# A nanobody interface on a Stenotrophomonas DUF1870 protein

The surface that the nanobody covered on its target, a DUF1870 domain-containing protein from Stenotrophomonas, comprised a largely nonpolar helical face and an adjoining strand. All structures and outcomes here were model predictions, and experiments might show different effects on binding.

Target sequence: MNSKELQAARKLLMLEASEAAEFIGNVSVRSWQYWETGQRTIPADVIDRIGDLLRMRRDMIGAIDSAAPSGQLQLRYFSSLGEFRSAHADGTVLGWRLHQSAVAHFVGGGRAELA

Starting nanobody: QVQLQESGGGLVQAGGSLRLSCAASGNIKKRIIIGWYRQAPGKEREFVAGIINFFMEIYADSVKGRFTISRDNAKNTVYLQMNSLKPEDTAVYYCAVVGNSRSSGGDYYIYWGQGTQVTVSS

The predicted pose of the binder on its target:
Amino acid sequence: MNSKELQAARKLLMLEASEAAEFIGNVSVRSWQYWETGQRTIPADVIDRIGDLLRMRRDMIGAIDSAAPSGQLQLRYFSSLGEFRSAHADGTVLGWRLHQSAVAHFVGGGRAELA
Amino acid sequence: QVQLQESGGGLVQAGGSLRLSCAASGNIKKRIIIGWYRQAPGKEREFVAGIINFFMEIYADSVKGRFTISRDNAKNTVYLQMNSLKPEDTAVYYCAVVGNSRSSGGDYYIYWGQGTQVTVSS
Repeated sequence: MNSKELQAARKLLMLEASEAAEFIGNVSVRSWQYWETGQRTIPADVIDRIGDLLRMRRDMIGAIDSAAPSGQLQLRYFSSLGEFRSAHADGTVLGWRLHQSAVAHFVGGGRAELA
Repeated sequence: QVQLQESGGGLVQAGGSLRLSCAASGNIKKRIIIGWYRQAPGKEREFVAGIINFFMEIYADSVKGRFTISRDNAKNTVYLQMNSLKPEDTAVYYCAVVGNSRSSGGDYYIYWGQGTQVTVSS
């Protein structure tokens, strides 16, 4: 995974750079930005954590496609962490963004109506 | 192995309500979705509602605003509250678990309950 792929993956996961820096990198946002610009080498554990999130995203999407391969779906979308935590009291930033990212896939495919 | 036991089906007049229950047992930690399908006579089985990873509820458009899926994690039970029932809702309703044994691109498997009949009279 190179610097451009890191940035593309972060955006696909709907993470702000500050959120990725805190919850994936355990670093300042400035350090995260050095990784995305190629000014510093991306740590292997950061690459692994991003890979795990992308895999979880694919699993959610694949399971929904397998369960309901066609037709319109009614999905919840949480615009804020607070809203997500109202439904899931122990919800995390990464969990919330992963949820948003999976829902966005079905919106982009013309298969979702949001509630 | 996953074991699914449905209950709550029956005969109801149009406009009425029913609540289906599905008790799940066995190894359910690898499942991704637990939910409900239905099959009317002469039709293909269709998705109705599901809960993915305990935090995303999914509904087919045909049941929008009328059906509500919920889960009791302590009892490992999923419920389908069906309101404003129509004759078109007449079907055998199946509880199902959709899971993946490994990463994305792996096989998805579906474990089926035996089904419970719902009949909505006009």

Residues were numbered sequentially along each chain, rather than by an antibody scheme. Initially, CDR1, CDR3 and the binder's framework residues Tyr37 and Phe47 lay along the target helix bearing Ala63 and Ala67. CDR2 reached from target Met60 and His99 to the strand at Gln74. Each mutant was made from the best design so far, and its edits were kept only if predicted binding improved.

## The edges of the interface

The mutant Glu57Asp + Ser104Thr was predicted to impair binding. In CDR2, Glu57 had only brushed the target strand, whereas the shorter Asp57 formed a salt bridge with target Arg76. In CDR3, Thr104 lost the serine's faint contacts around target Asp59. These changes did not explain the decline.

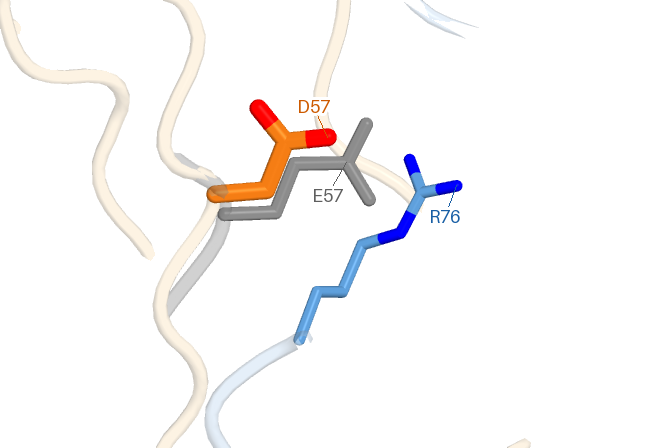
Glu57Asp beside target Arg76, with the old side chain in gray, the new in orange and target residues in blue. Dashes in these pictures mark polar contacts in a single prediction; the discussion ignores those that don't recur across predictions.

Tyr108Phe, in CDR3, left predicted binding about the same. Without its hydroxyl, the ring still covered target Gly62, Ala63 and Ser66 and also reached Asp59, suggesting that the hydroxyl was dispensable. Elsewhere, binder Val98 gained target Ala63, while binder Phe55 lost target Met60 and His99.

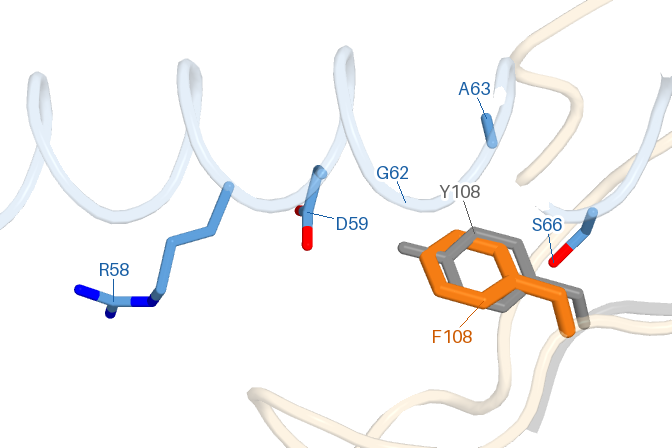
Tyr108Phe with target Asp59, Gly62, Ala63 and Ser66.

The calculation strongly disfavored Ile32Val + Glu57Trp. Binder Ile32, in CDR1, had rested on target Ala63, and Glu57 had lain beside the strand. The mutant could not be placed reliably on the target, so its contacts were unknown and neither edit could be singled out.

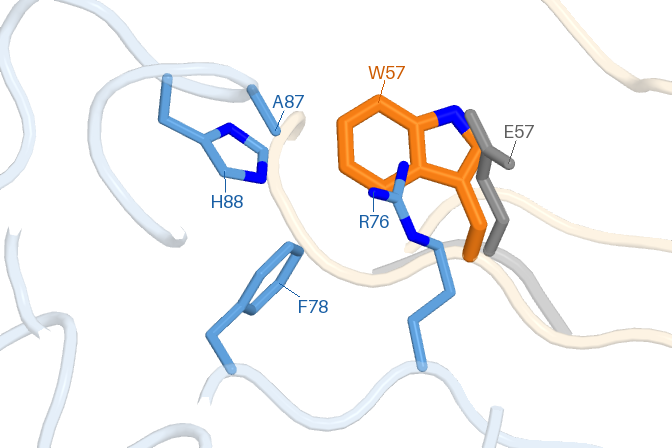
Glu57Trp with target Arg76, Phe78, Ala87 and His88.

## The nonpolar center

Ile52Leu + Ile58Thr was predicted to impair binding severely. These CDR2 isoleucines had covered a nonpolar patch, Ile52 on target Met60 and Ile64, and Ile58 on target Ile64, Leu73 and Leu75. No dependable complex emerged. Threonine's hydroxyl may have suited the patch poorly, although leucine's different branching could also have contributed.

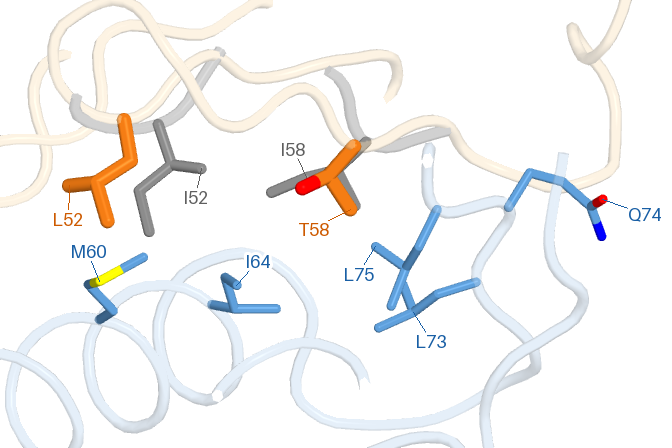
Ile52Leu + Ile58Thr with target Met60, Ile64, Leu73 and Leu75.

Ile32Glu + Ile33Lys + Ile58Ser was heavily disfavored, and its position on the target was uncertain. The isoleucines had together contacted target Ala63, Ile64, Leu73 and Leu75. Charged and polar groups are costly to bury against hydrocarbon, which plausibly explained the combined result.

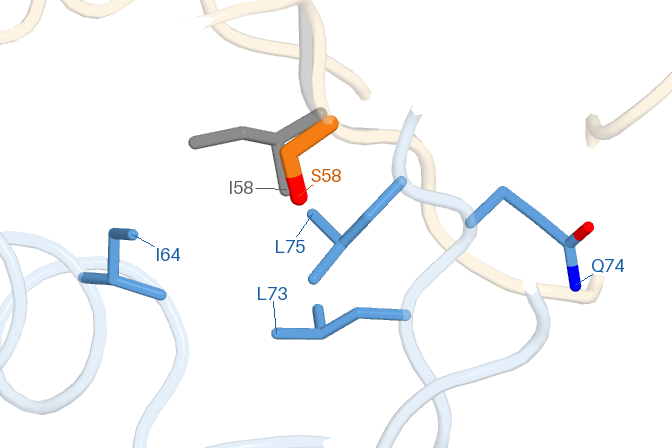
Ile58Ser, with the mutant laid onto the earlier design's pose, near target Ile64, Leu73 and Leu75.

Met56Thr, in CDR2, was disfavored by the calculation. The binder's methionine had lain against target His99 and Val103. Threonine kept His99 and formed a hydrogen bond to it, but lost Val103. The new bond apparently did not compensate for the shorter nonpolar reach.

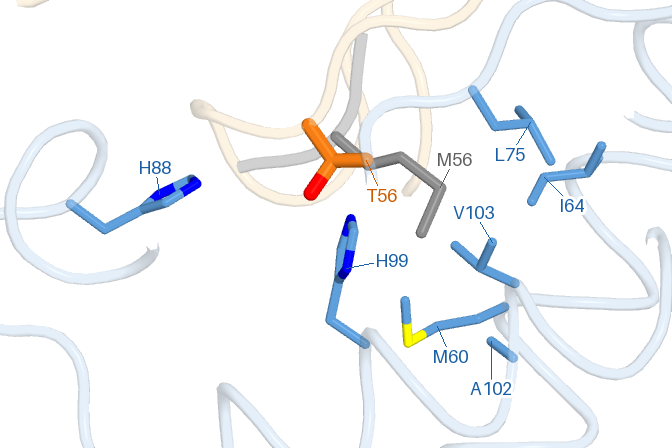
Binder Met56Thr with target Met60, Ile64, His99 and Val103.

Ile32Val alone was predicted to improve binding and was carried forward. The smaller residue gave up steady contact with target Ala63, and binder Ile52 lost target Ile64. However, binder Arg31 gained a salt bridge to target Asp59, and binder Met56 reached target Ile64 and Leu75, so the benefit may have been indirect. This result also implicated tryptophan in the earlier outcome of Ile32Val + Glu57Trp.

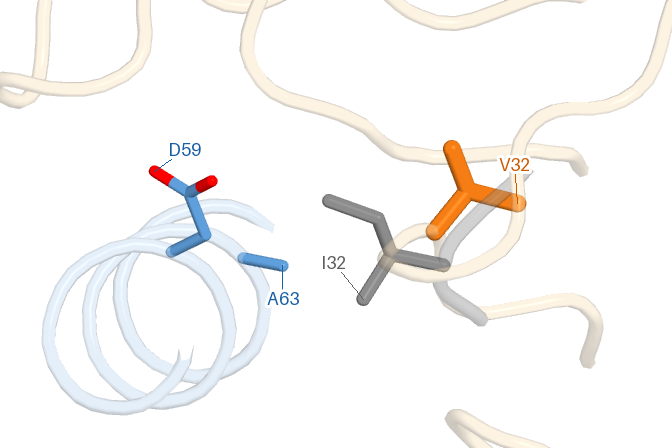
Ile32Val beside target Asp59 and Ala63.

For Asn53Leu, in CDR2, the calculation predicted greatly impaired binding. Asparagine had grazed target Met60, whereas leucine found no lasting partner, and binder Val98 lost target Ser66. Such small changes did not account for so large an effect.

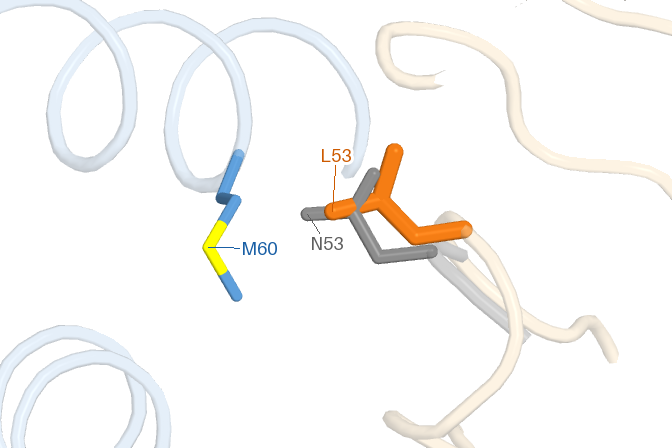
Asn53Leu near target Met60.

Ile33Leu + Ile58Val + Val98Ile was favored and became the best design so far. Leu33 in CDR1 added target Ala67 to Ala63 and Ile64, Val58 retained target Ile64, Leu73 and Leu75, and Ile98 in CDR3 kept target Ala67 but lost Ser66. Binder Asn53 and Met56 both gained target Met60. No single edit could be credited, but the tolerance of valine, similar in shape to threonine, suggested that position 58 needed nonpolar character more than length.

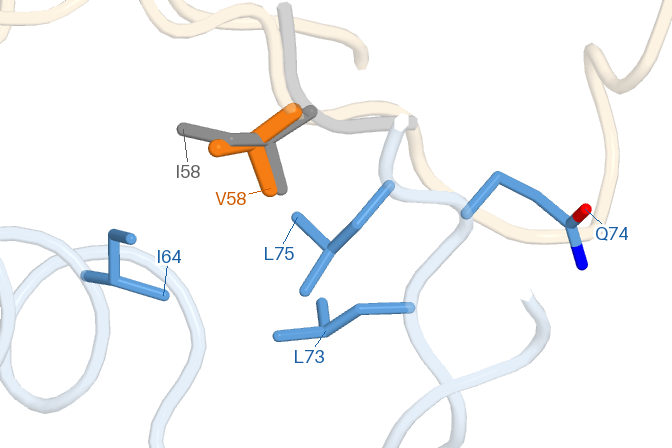
Ile58Val with target Ile64, Leu73, Gln74 and Leu75.

Met56Ile was strongly disfavored by the calculation. Binder Met56 had by then spanned target Met60, Ile64, His99, Ala102 and Val103, of which isoleucine retained only Met60 and His99. Binder Arg31 and Leu33 also lost contacts. Together with the threonine result, this suggested that the site needed a long, flexible side chain, and that hydrophobicity alone was insufficient.

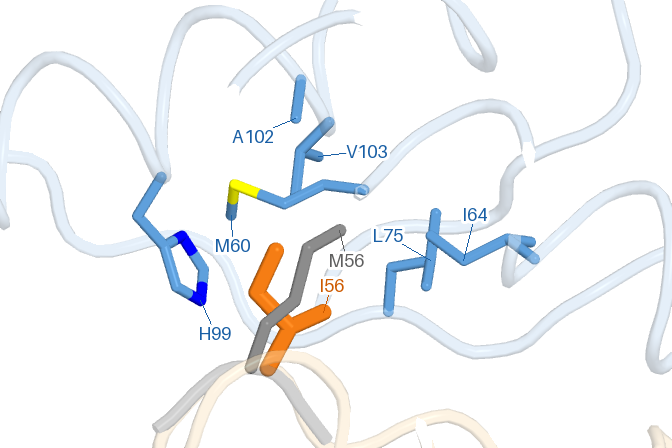
Binder Met56Ile with target Met60, Ile64, His99, Ala102 and Val103.

## The loops around the center

Arg31Trp + Ile98Trp was predicted to impair binding greatly. Arg31 in CDR1 had leaned on the target's Met56 and Asp59, but Trp31 made no persistent contact. Trp98 still touched only target Ala67, and binder Leu33 lost target Ile64. The larger rings thus found no new partners, though their separate effects were unresolved.

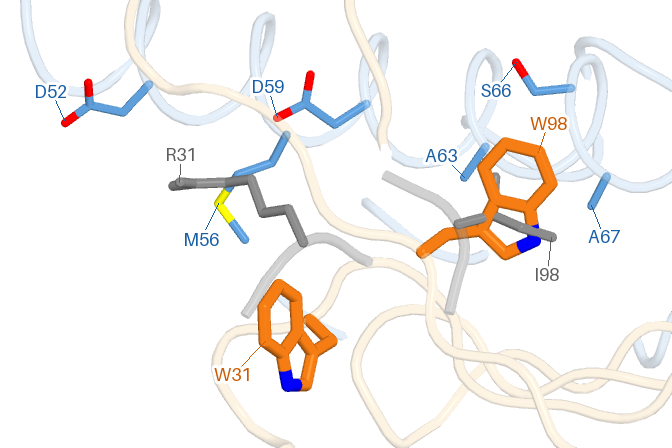
Arg31Trp + Ile98Trp with target Met56, Asp59, Ala63 and Ala67.

The calculation disfavored Arg31Phe + Leu33Phe + Phe55Asp + Ile98Leu. Phe31 lost the arginine's contacts and Phe33 kept only target Ala67, although Leu98 added target Ala63. In CDR2, Phe55 had engaged target Met60, Phe84, His88 and His99, whereas Asp55 touched only His88 and lost the backbone hydrogen bond to it. A short, charged side chain probably suited this largely aromatic site poorly, but the other edits may have shared responsibility.

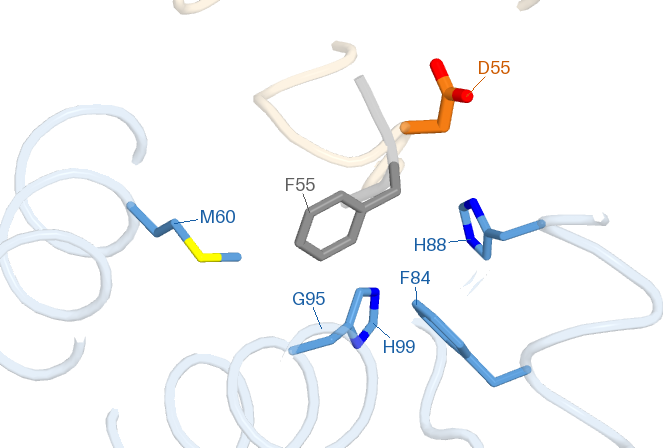
Phe55Asp with target Met60, Phe84, His88 and His99.

Phe55Ile made little difference to predicted binding and was not retained. Isoleucine lost target Met60 but preserved contact with Phe84, His88 and His99, along with the backbone hydrogen bond to His88. A nonpolar side chain without a ring therefore seemed sufficient.

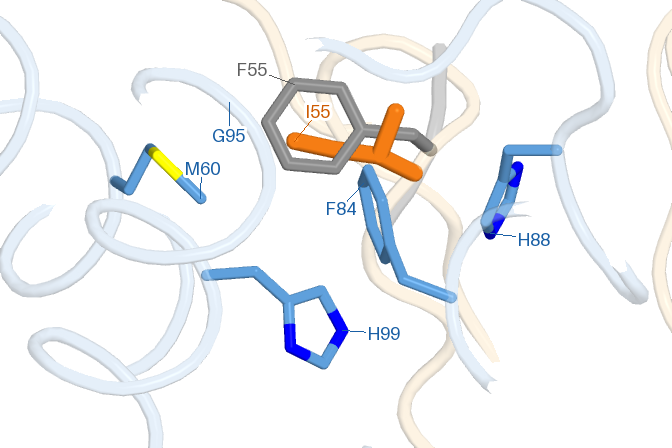
Phe55Ile with target Met60, Phe84, His88 and His99.

Arg31Ser + Tyr108Phe was roughly neutral in the calculation and was set aside. Ser31 lost the target's Met56 and Asp59, while Phe108 exchanged target Ser66 for Asp59. Binder Leu33 and Asn53 also lost contacts, but Val32 and Ile98 gained target Ala63, perhaps offsetting the losses.

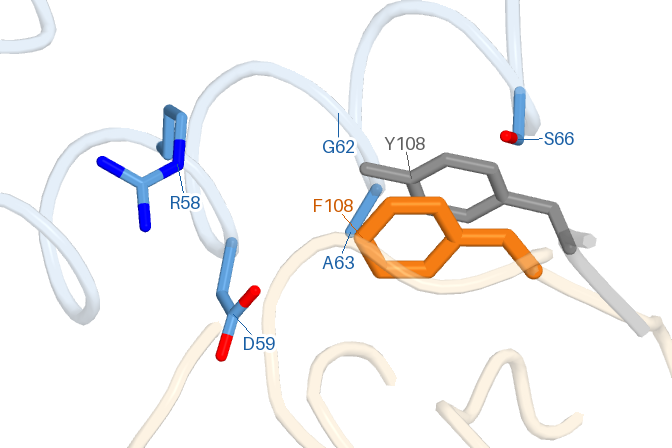
Tyr108Phe near target Asp59, Gly62, Ala63 and Ser66.

Phe54Asn + Tyr59Phe was predicted to improve binding, and both CDR2 edits were kept. Phe54 had scarcely met target His88, whereas Asn54 made a backbone hydrogen bond to it. Phe59 preserved the tyrosine's packing and backbone pairing with target Gln74, and binder Asp61 regained a backbone bond with target Gln72. These bonds may have outweighed the new proximity of binder Arg31 to the likewise positive target Arg55.

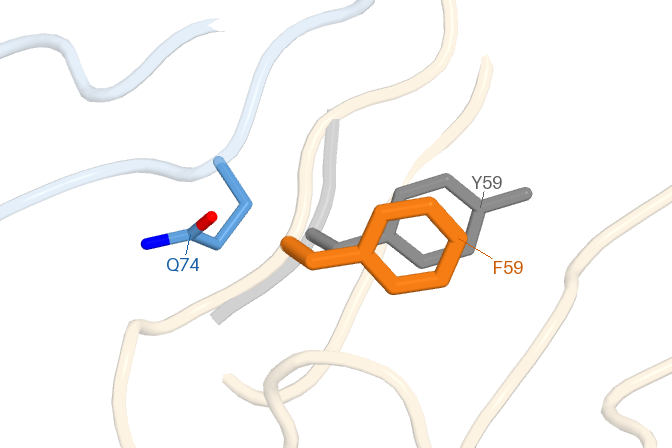
Tyr59Phe beside target Gln74.

The calculation favored Val32Ile + Ile52Val + Phe55Ile + Tyr108Phe, which became the best design so far. The restored Ile32 reached target Asp59 and Ala63, Val52 kept target Met60 and Ile64, and Phe108 again traded target Ser66 for Asp59. Ile55 added contact with target Gly95 and a backbone hydrogen bond to His99. Binder Arg31 lost both its salt bridge to target Asp59 and its proximity to Arg55. Since Phe55Ile and Tyr108Phe had been neutral alone, and valine had earlier been preferred at position 32, the gain may have reflected Ile52Val, the combination or the changed background.

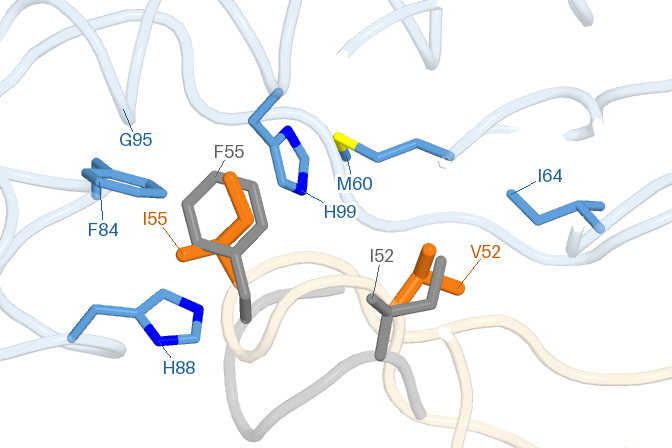
Ile52Val + Phe55Ile with target Met60, Ile64, Phe84, His88, Gly95 and His99.

Ser103Asp, in CDR3, left predicted binding essentially unchanged and was not adopted. Neither residue engaged the target steadily, which probably explained the tolerance of a charge, although binder Ile55 lost target Gly95.

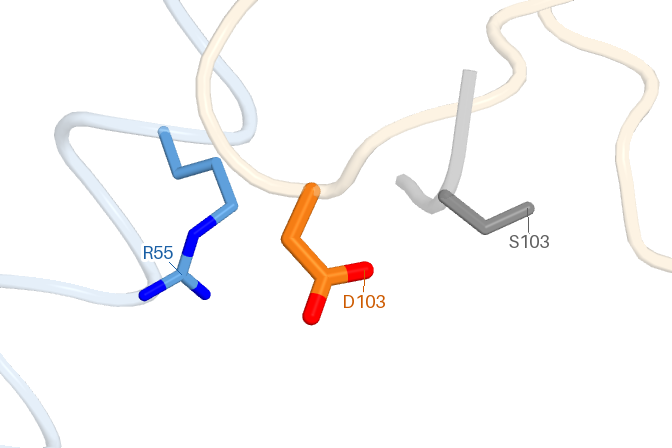
Ser103Asp near target Arg55, with the old binder laid onto the new pose.

## The interface as a whole

The best design overall carried Ile33Leu + Ile52Val + Phe54Asn + Phe55Ile + Ile58Val + Tyr59Phe + Val98Ile + Tyr108Phe, with position 32 back at isoleucine. It was strongly favored over the starting nanobody, and its interface was predicted with confidence.

Final nanobody: QVQLQESGGGLVQAGGSLRLSCAASGNIKKRILIGWYRQAPGKEREFVAGIVNNIMEVFADSVKGRFTISRDNAKNTVYLQMNSLKPEDTAVYYCAVIGNSRSSGGDFYIYWGQGTQVTVSS

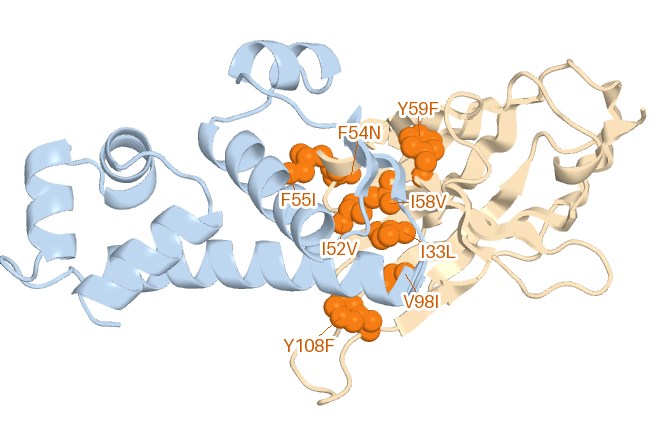
The final complex, with the target in pale blue, the binder in pale orange and side chains differing from the start as orange spheres.

The predictions favored a binder that covered the target's nonpolar center with moderately sized aliphatic side chains. CDR2 carried much of this interface: valines at 52 and 58 covered target Met60, Ile64, Leu73 and Leu75, isoleucine or phenylalanine at 55 met target Phe84 and His99, and a flexible methionine at 56 extended to target Ala102 and Val103. Aliphatic residues at binder positions 32, 33 and 98 and an aromatic ring at 108 suited the helix around target Ala63.

The favored design also made backbone hydrogen bonds to target Gln74, His88 and His99. It retained framework contacts that no edit tested directly, from binder Tyr37 and Phe47 to target Ala67 and from binder Lys64 to target Glu113. The predictions argued against shorter, branched residues at binder position 56, leucine at 53 and probably tryptophan at 57. Less certainly, because the edits came in combinations, they also discouraged polar or charged residues at 32, 33, 55 and 58, and bulky rings at 31, 33 and 98.